The target is a Tat pathway signal sequence protein from leotiomyceta.

Target sequence: MTTFEQHELFAAPPSAEADQAWGSLMPYGDGFINVNNSQALGLPPGIQSPEGELYDVSMFHQLHCLMRIRETLFITKFALNHTNAKKIDETLIEPSMRHIYHCFDYIRQALMCAGDLTLEWPKTEKNGRRFAVDGWGVSHQCRSWEAISDYMAQNRKQP

Starting nanobody, numbered sequentially along the chain: EVQLVESGGGLVQPGGSLRLSCAASGRTISTMAMAWFRQAPGQEREFVAGISSNGRITLYADSVRGRFTNSRDNSKNTLYLQMNSLRAEDTAVYYCAAVFYGRPYGIGDPDEYDYWGQGTLVTVSS

Modelled complex:
Amino acid sequence: MTTFEQHELFAAPPSAEADQAWGSLMPYGDGFINVNNSQALGLPPGIQSPEGELYDVSMFHQLHCLMRIRETLFITKFALNHTNAKKIDETLIEPSMRHIYHCFDYIRQALMCAGDLTLEWPKTEKNGRRFAVDGWGVSHQCRSWEAISDYMAQNRKQP
Amino acid sequence: EVQLVESGGGLVQPGGSLRLSCAASGRTISTMAMAWFRQAPGQEREFVAGISSNGRITLYADSVRGRFTNSRDNSKNTLYLQMNSLRAEDTAVYYCAAVFYGRPYGIGDPDEYDYWGQGTLVTVSS
């Protein structure tokens, strides 16, 4: 059991220290692993490489996406401030940014807690290459969204 | 924010060697995936070599495999491309590209990169 605690570096704007913290979440191979018994597991072919057949682990794909969203937001904010575009009212932006940085820290912990180890394989690209992994077509074992929605509706007092 | 500056291009005879450098400033490259692309006149940008951020995985275009070596030195915040056995078809402007938290097996798509250098010209001719 792990209690979610605030971690300032993951809730901070980009910096050398924040970059190191976020980067440390990615292991060697950046979420790709060897699976020697892939056929026994019923997996489509993985990525063929000199290091063997590789598959993507969904949790690290999810963390990657979160990191990329965070970085793209920073790049967009920086670009808006330096293109001589209409100035953005900082009183509207700064409070929203603090909330968003909290969200990155919180969602990071949620993804790590869920620990989705579903294996993903490459799509077949137009040129026949099998390198890009977008995660689509991969089945996950999920809780029922309908059951969750019903639980929420049944447990909220209404006027 | 992040600036990338390529250097080391020039004129070289076929069979010769060059070493390109891409010096990064603004932020450290330790969490970046980085790549070299090249563009010959009238052609689209072409992936040459890439290196992942944390996995140290290096990928090469088939046309350069065995001749080019991509590497980086995080302490110097610099990416290198050692080009050996150069051929006329290697003539191009070479660009350094980077993206934070990039993963290996999308590394060859130029649309995956947020930062680009100005390019350095490599000419291979007799």

All structures and binding outcomes here are computed, not measured.

## Step 1: Position 27

What happens when the binder's CDR1 takes the swap Arg27 to Lys?

Result: The design ranks far lower than the start. Arg27 rests against target Pro14 and forms salt bridges with target Asp19 and Glu71, whereas the lysine version cannot be placed reliably. Positive charge alone seems insufficient, perhaps because bridging these acids takes arginine's broad guanidinium group.

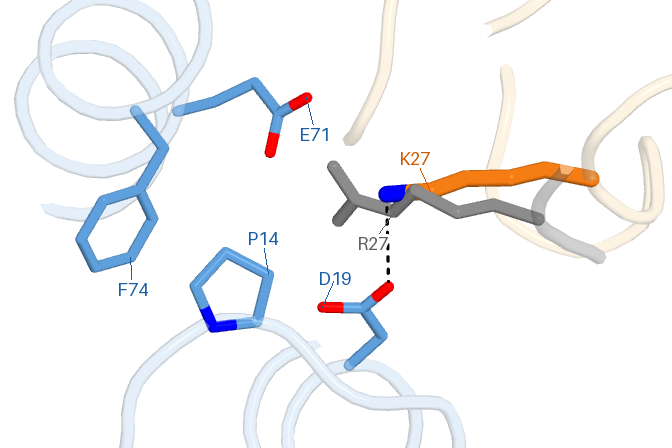
Binder Arg27 to Lys, with the old side chain gray, the new one orange, and target Pro14, Asp19, Glu71 and Phe74 blue. The close-ups each come from a single predicted structure, whose polar contacts are dashed; the discussion ignores those that don't recur across predictions.

## Step 2: Position 103

How does Arg103 to Pro, in the binder's CDR3, fare?

Result: It is predicted to bind far worse, with no dependable docking. Arg103 forms a salt bridge with target Asp56, hydrogen-bonds to the target backbone at Asp30 and Phe60, and lies against target Phe32, His61 and His64. Proline has no such charge, reach or donors, and may also bend the loop.

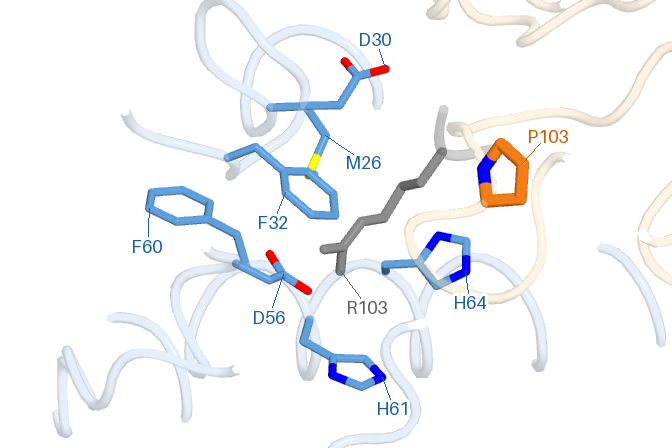
Binder Arg103 to Pro, with target Asp30, Phe32, Asp56, Phe60, His61 and His64.

## Step 3: Position 100

What does Phe100 to Ser do in CDR3?

Result: The binder ranks far lower, and its placement becomes uncertain. The phenyl ring lies against target Glu71, and small, polar serine probably cannot cover the same surface.

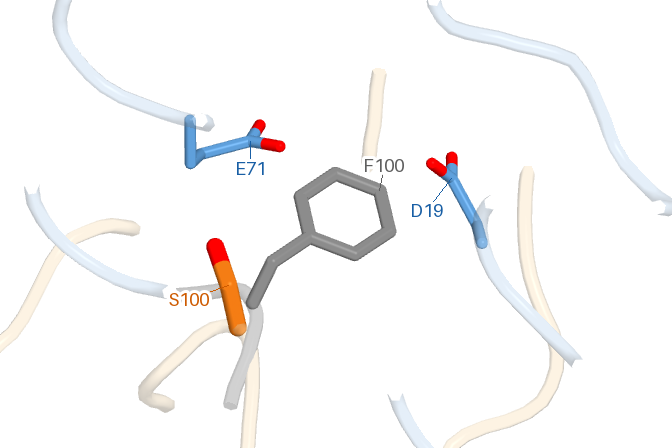
Binder Phe100 to Ser, with target Asp19 and Glu71.

## Step 4: Position 100

And Phe100 to Lys, at the same binder position?

Result: Predicted binding is again far worse than the start's. Lysine could in principle pair with target Glu71, yet no convincing complex emerges. Together with serine, this suggests that the ring's bulk and shape matter more than a complementary charge.

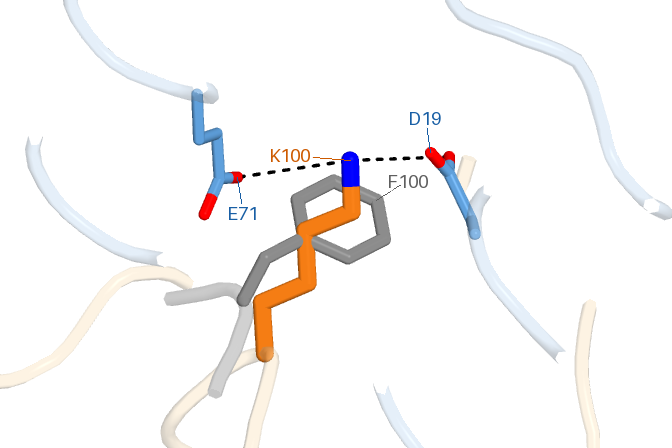
Binder Phe100 to Lys, with target Asp19 and Glu71.

## Step 5: Position 27

Back in CDR1, how does Arg27 to Ser compare with the start?

Result: It ranks far lower and yields no trustworthy binding arrangement. Short, neutral serine cannot reproduce arginine's salt bridges to target Asp19 and Glu71, a likely reason for the drop.

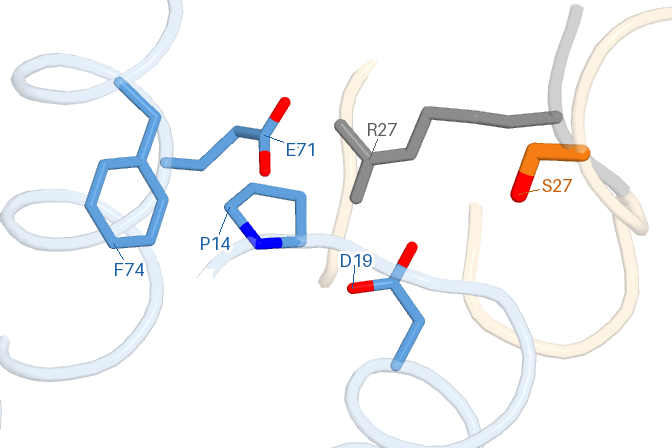
Binder Arg27 to Ser, with target Pro14, Asp19, Glu71 and Phe74.

## Step 6: Position 102

What follows from adding a side chain in CDR3 with Gly102 to Asn?

Result: The design is predicted to bind worse. Glycine only grazes target Asp30 and His64, and the asparagine version has no reliable placement. Such faint contacts explain little, though the loop may need glycine's small size or flexibility.

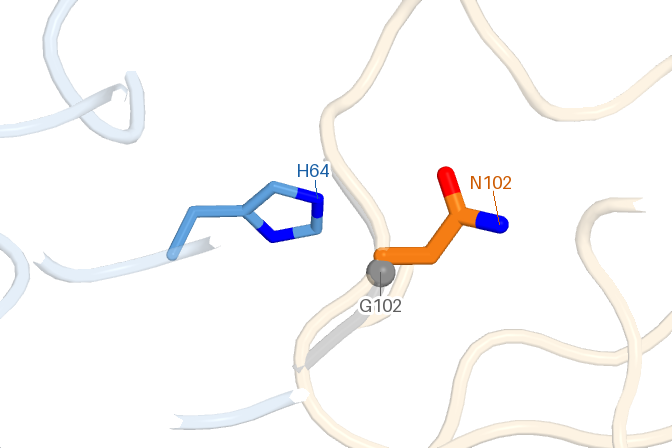
Binder Gly102 to Asn, with target His64.

## Step 7: Position 55

Where does Gly55 to Ala, in the binder's CDR2, rank?

Result: About level with the start, which remains the running best. Glycine's backbone hydrogen bond to target Asp30 gives way to glancing contact with target Tyr28 and Asp30, so that bond appears dispensable.

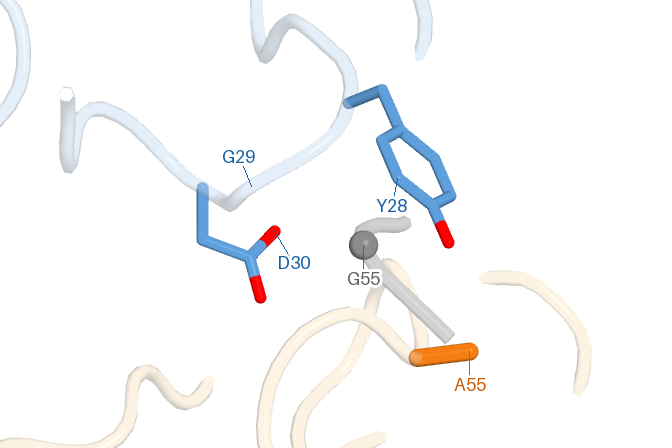
Binder Gly55 to Ala, with target Tyr28, Gly29 and Asp30.

## Step 8: Position 105

What is the effect of Tyr105 to Asp in CDR3?

Result: This design is predicted to bind better and becomes the running best. Tyrosine lies against target Phe32, Ile47 and Leu54. Aspartate keeps the Phe32 contact, meets target Phe131 and Ala132, and hydrogen-bonds to the backbone of target Val133. That polar anchor plausibly outweighs the lost hydrophobic contact. Elsewhere, binder Arg56 gains contact with target Tyr28.

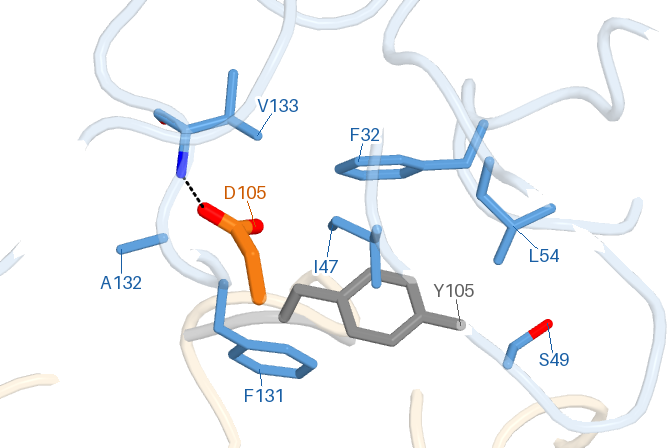
Binder Tyr105 to Asp, with target Phe32, Ile47, Leu54, Phe131, Ala132 and Val133.

## Step 9: Position 115

With binder Asp105 carried forward, how does Tyr115 to Glu in CDR3 fare?

Result: It ranks far lower than the running best and cannot be docked with confidence. Tyrosine sits against target Ile75, a hydrophobic side chain that is probably a poor partner for a carboxylate.

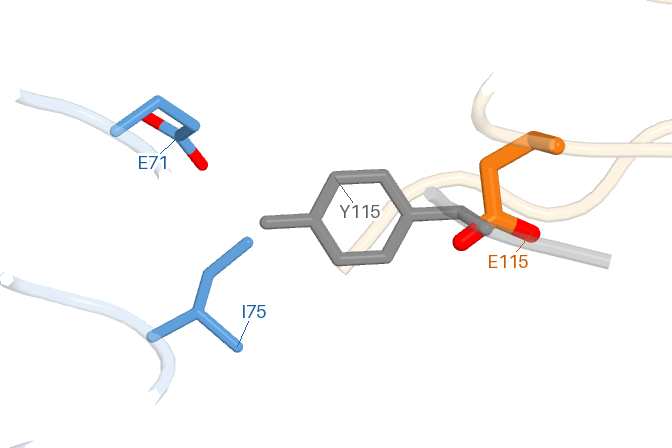
Binder Tyr115 to Glu, with target Glu71 and Ile75.

## Step 10: Position 27

What does Arg27 to Thr in CDR1 do to the running best?

Result: Predicted binding becomes far worse. The salt bridges to target Asp19 and Glu71 vanish, and threonine makes no lasting target contact, presumably being too short. Binder Arg56 also loses touch with target Tyr28.

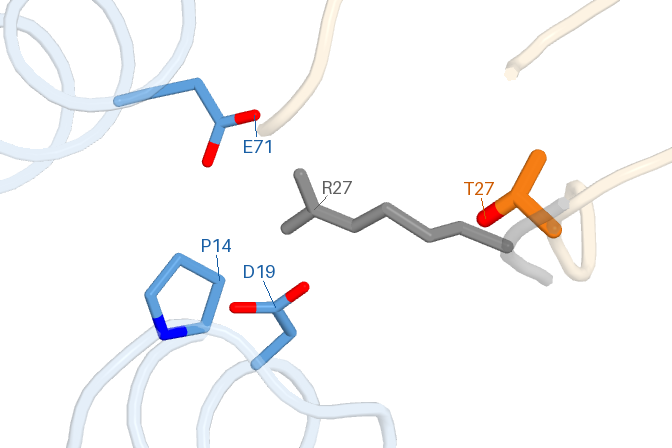
Binder Arg27 to Thr, with target Pro14, Asp19 and Glu71.

## Step 11: Position 52

How does the binder respond to Ser52 to Asn in CDR2?

Result: It ranks higher, so Asn52 joins Asp105 in the running best. Both serine and asparagine hydrogen-bond to target Asp30, so the local contact does not explain the gain. Small shifts elsewhere may contribute: binder Thr31 gains contact with target Asp19, and binder Arg103 a hydrogen bond to the backbone of target Phe60, although binder Asn54 loses hydrogen bonds to target Pro27 and Asp30.

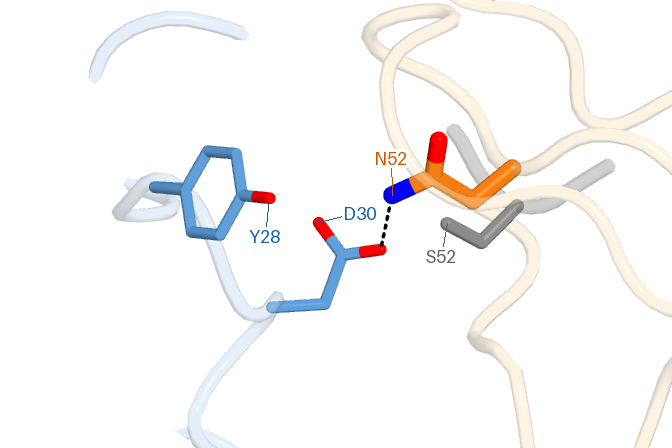
Binder Ser52 to Asn, with target Tyr28 and Asp30.

## Step 12: Position 115

What comes of removing a hydroxyl in CDR3 with Tyr115 to Phe?

Result: The design is predicted to bind worse. Either ring contacts target Ile75, and binder Tyr101 even gains contact with target Glu71. The hydroxyl seems to matter, but the contacts do not show why.

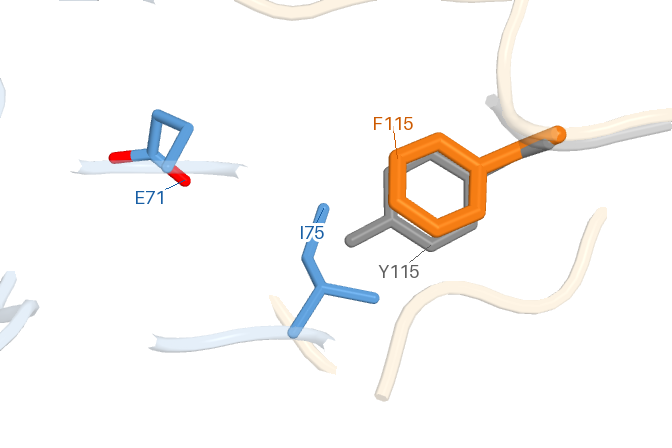
Binder Tyr115 to Phe, with target Glu71 and Ile75.

## Step 13: Position 27

How does Arg27 to Ser fare now that the binder carries Asn52 and Asp105?

Result: Once more it ranks far lower, with no credible placement. The swaps in the other loops evidently cannot make up for CDR1 losing its salt bridges to target Asp19 and Glu71.

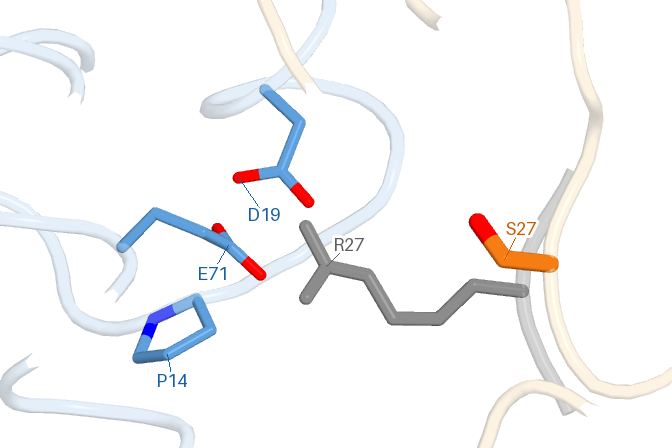
Binder Arg27 to Ser, with target Pro14, Asp19 and Glu71.

## Step 14: Position 104

What happens with Pro104 to Phe in CDR3?

Result: Predicted binding is better, and the swap enters the running best. Proline touches target Asp30 and Phe32. Phenylalanine keeps both, reaches target Ile47 and Phe131, and adds a backbone hydrogen bond to Asp30. The larger ring probably fills this hydrophobic patch better, and unlike proline the residue has a backbone NH to donate.

Elsewhere, binder Asn52 settles against target Asp30, while hydrogen bonds from binder Phe100 to target Arg68 and binder Arg103 to target Phe60 are lost.

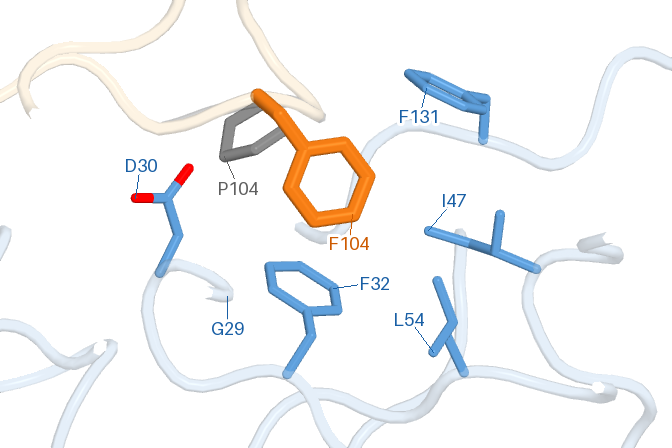
Binder Pro104 to Phe, with target Asp30, Phe32, Ile47 and Phe131.

## Step 15: Position 110

Does Pro110 to Glu, further along CDR3, change the ranking?

Result: It ranks about the same, and the running best keeps proline. Neither residue touches the target consistently, which fits a position outside the interface.

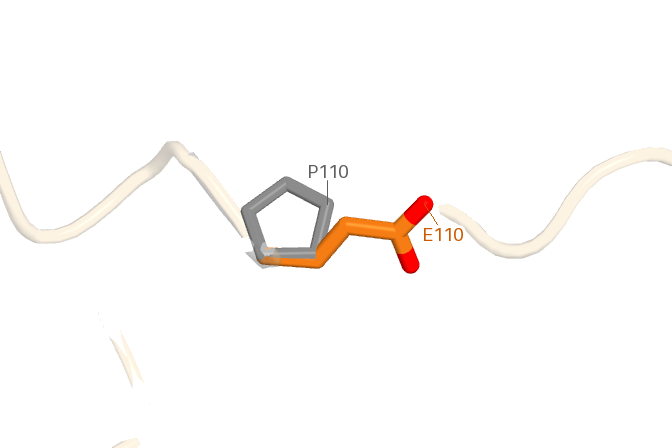
Binder Pro110 to Glu, with no target residue near enough to draw.

## Step 16: Position 105

How does Asp105 to Leu in CDR3 compare with the running best?

Result: Leucine ranks lower. It contacts target Phe32, Phe131 and Val133, but loses aspartate's contact with target Ala132 and hydrogen bond to the Val133 backbone. Binder Leu59 also parts from target Phe131, and binder Arg103 from target Phe32. As with tyrosine, hydrophobic contact here seems worth less than the hydrogen bond.

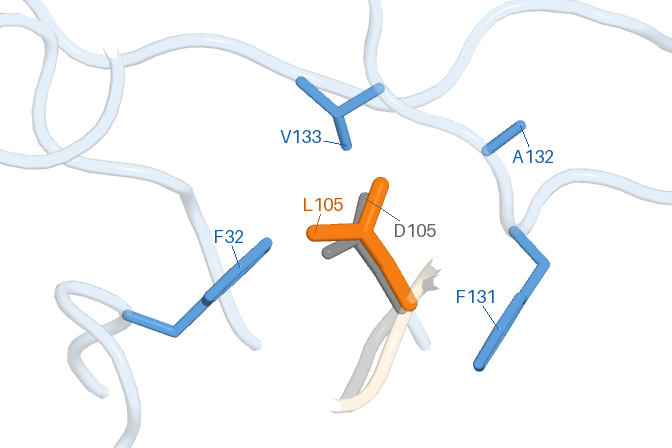
Binder Asp105 to Leu, with target Phe32, Phe131, Ala132 and Val133.

## Step 17: Position 52

What does Asn52 to Lys do in CDR2?

Result: The design is predicted to bind worse, so asparagine stays. Lysine still lies against target Asp30 and trades the hydrogen bond for a salt bridge, while binder Ile57 loses contact with target Gly29. The longer side chain may disturb the loop's fit more than the charge pair repays.

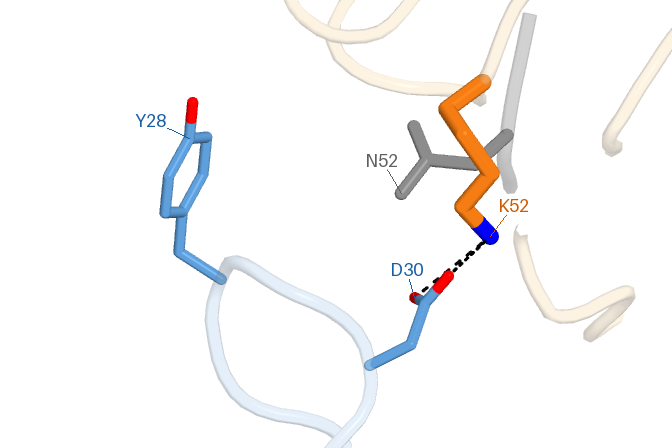
Binder Asn52 to Lys, with target Tyr28 and Asp30.

## What the predictions favor

The best design overall combines Ser52 to Asn, Pro104 to Phe and Tyr105 to Asp. It is predicted to bind far better than the start, and its interface is modelled with confidence.

Final sequence: EVQLVESGGGLVQPGGSLRLSCAASGRTISTMAMAWFRQAPGQEREFVAGINSNGRITLYADSVRGRFTNSRDNSKNTLYLQMNSLRAEDTAVYYCAAVFYGRFDGIGDPDEYDYWGQGTLVTVSS

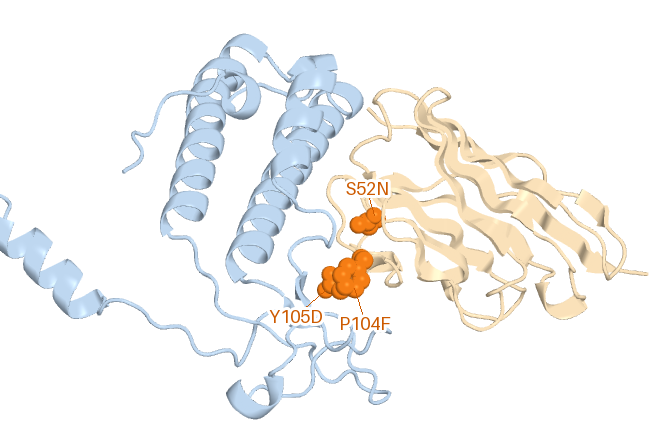
The whole final complex, with the target pale blue, the binder pale orange and the side chains that differ from the start as orange spheres.

The predictions favor arginine at binder position 27, bridging target Asp19 and Glu71, and at 103, reaching target Asp56. They favor aromatic rings at three binder sites: Phe100 against target Glu71, Phe104 against target Phe32, Ile47 and Phe131, and Tyr115, hydroxyl included, against target Ile75. Compact polar side chains rank highest among those tried at binder positions 52 and 105, with asparagine bonding to target Asp30 and aspartate to the backbone of target Val133.

On the binder, the predictions argue against lysine or small polar residues at 27, proline at 103, loss of the ring at 100 or 115, and asparagine in place of Gly102. Positions 55 and 110 tolerate the swaps tried without benefit. Simple charge matching is a poor guide here, since lysine at binder position 52 or 100 ranks lower despite a neighboring target acid.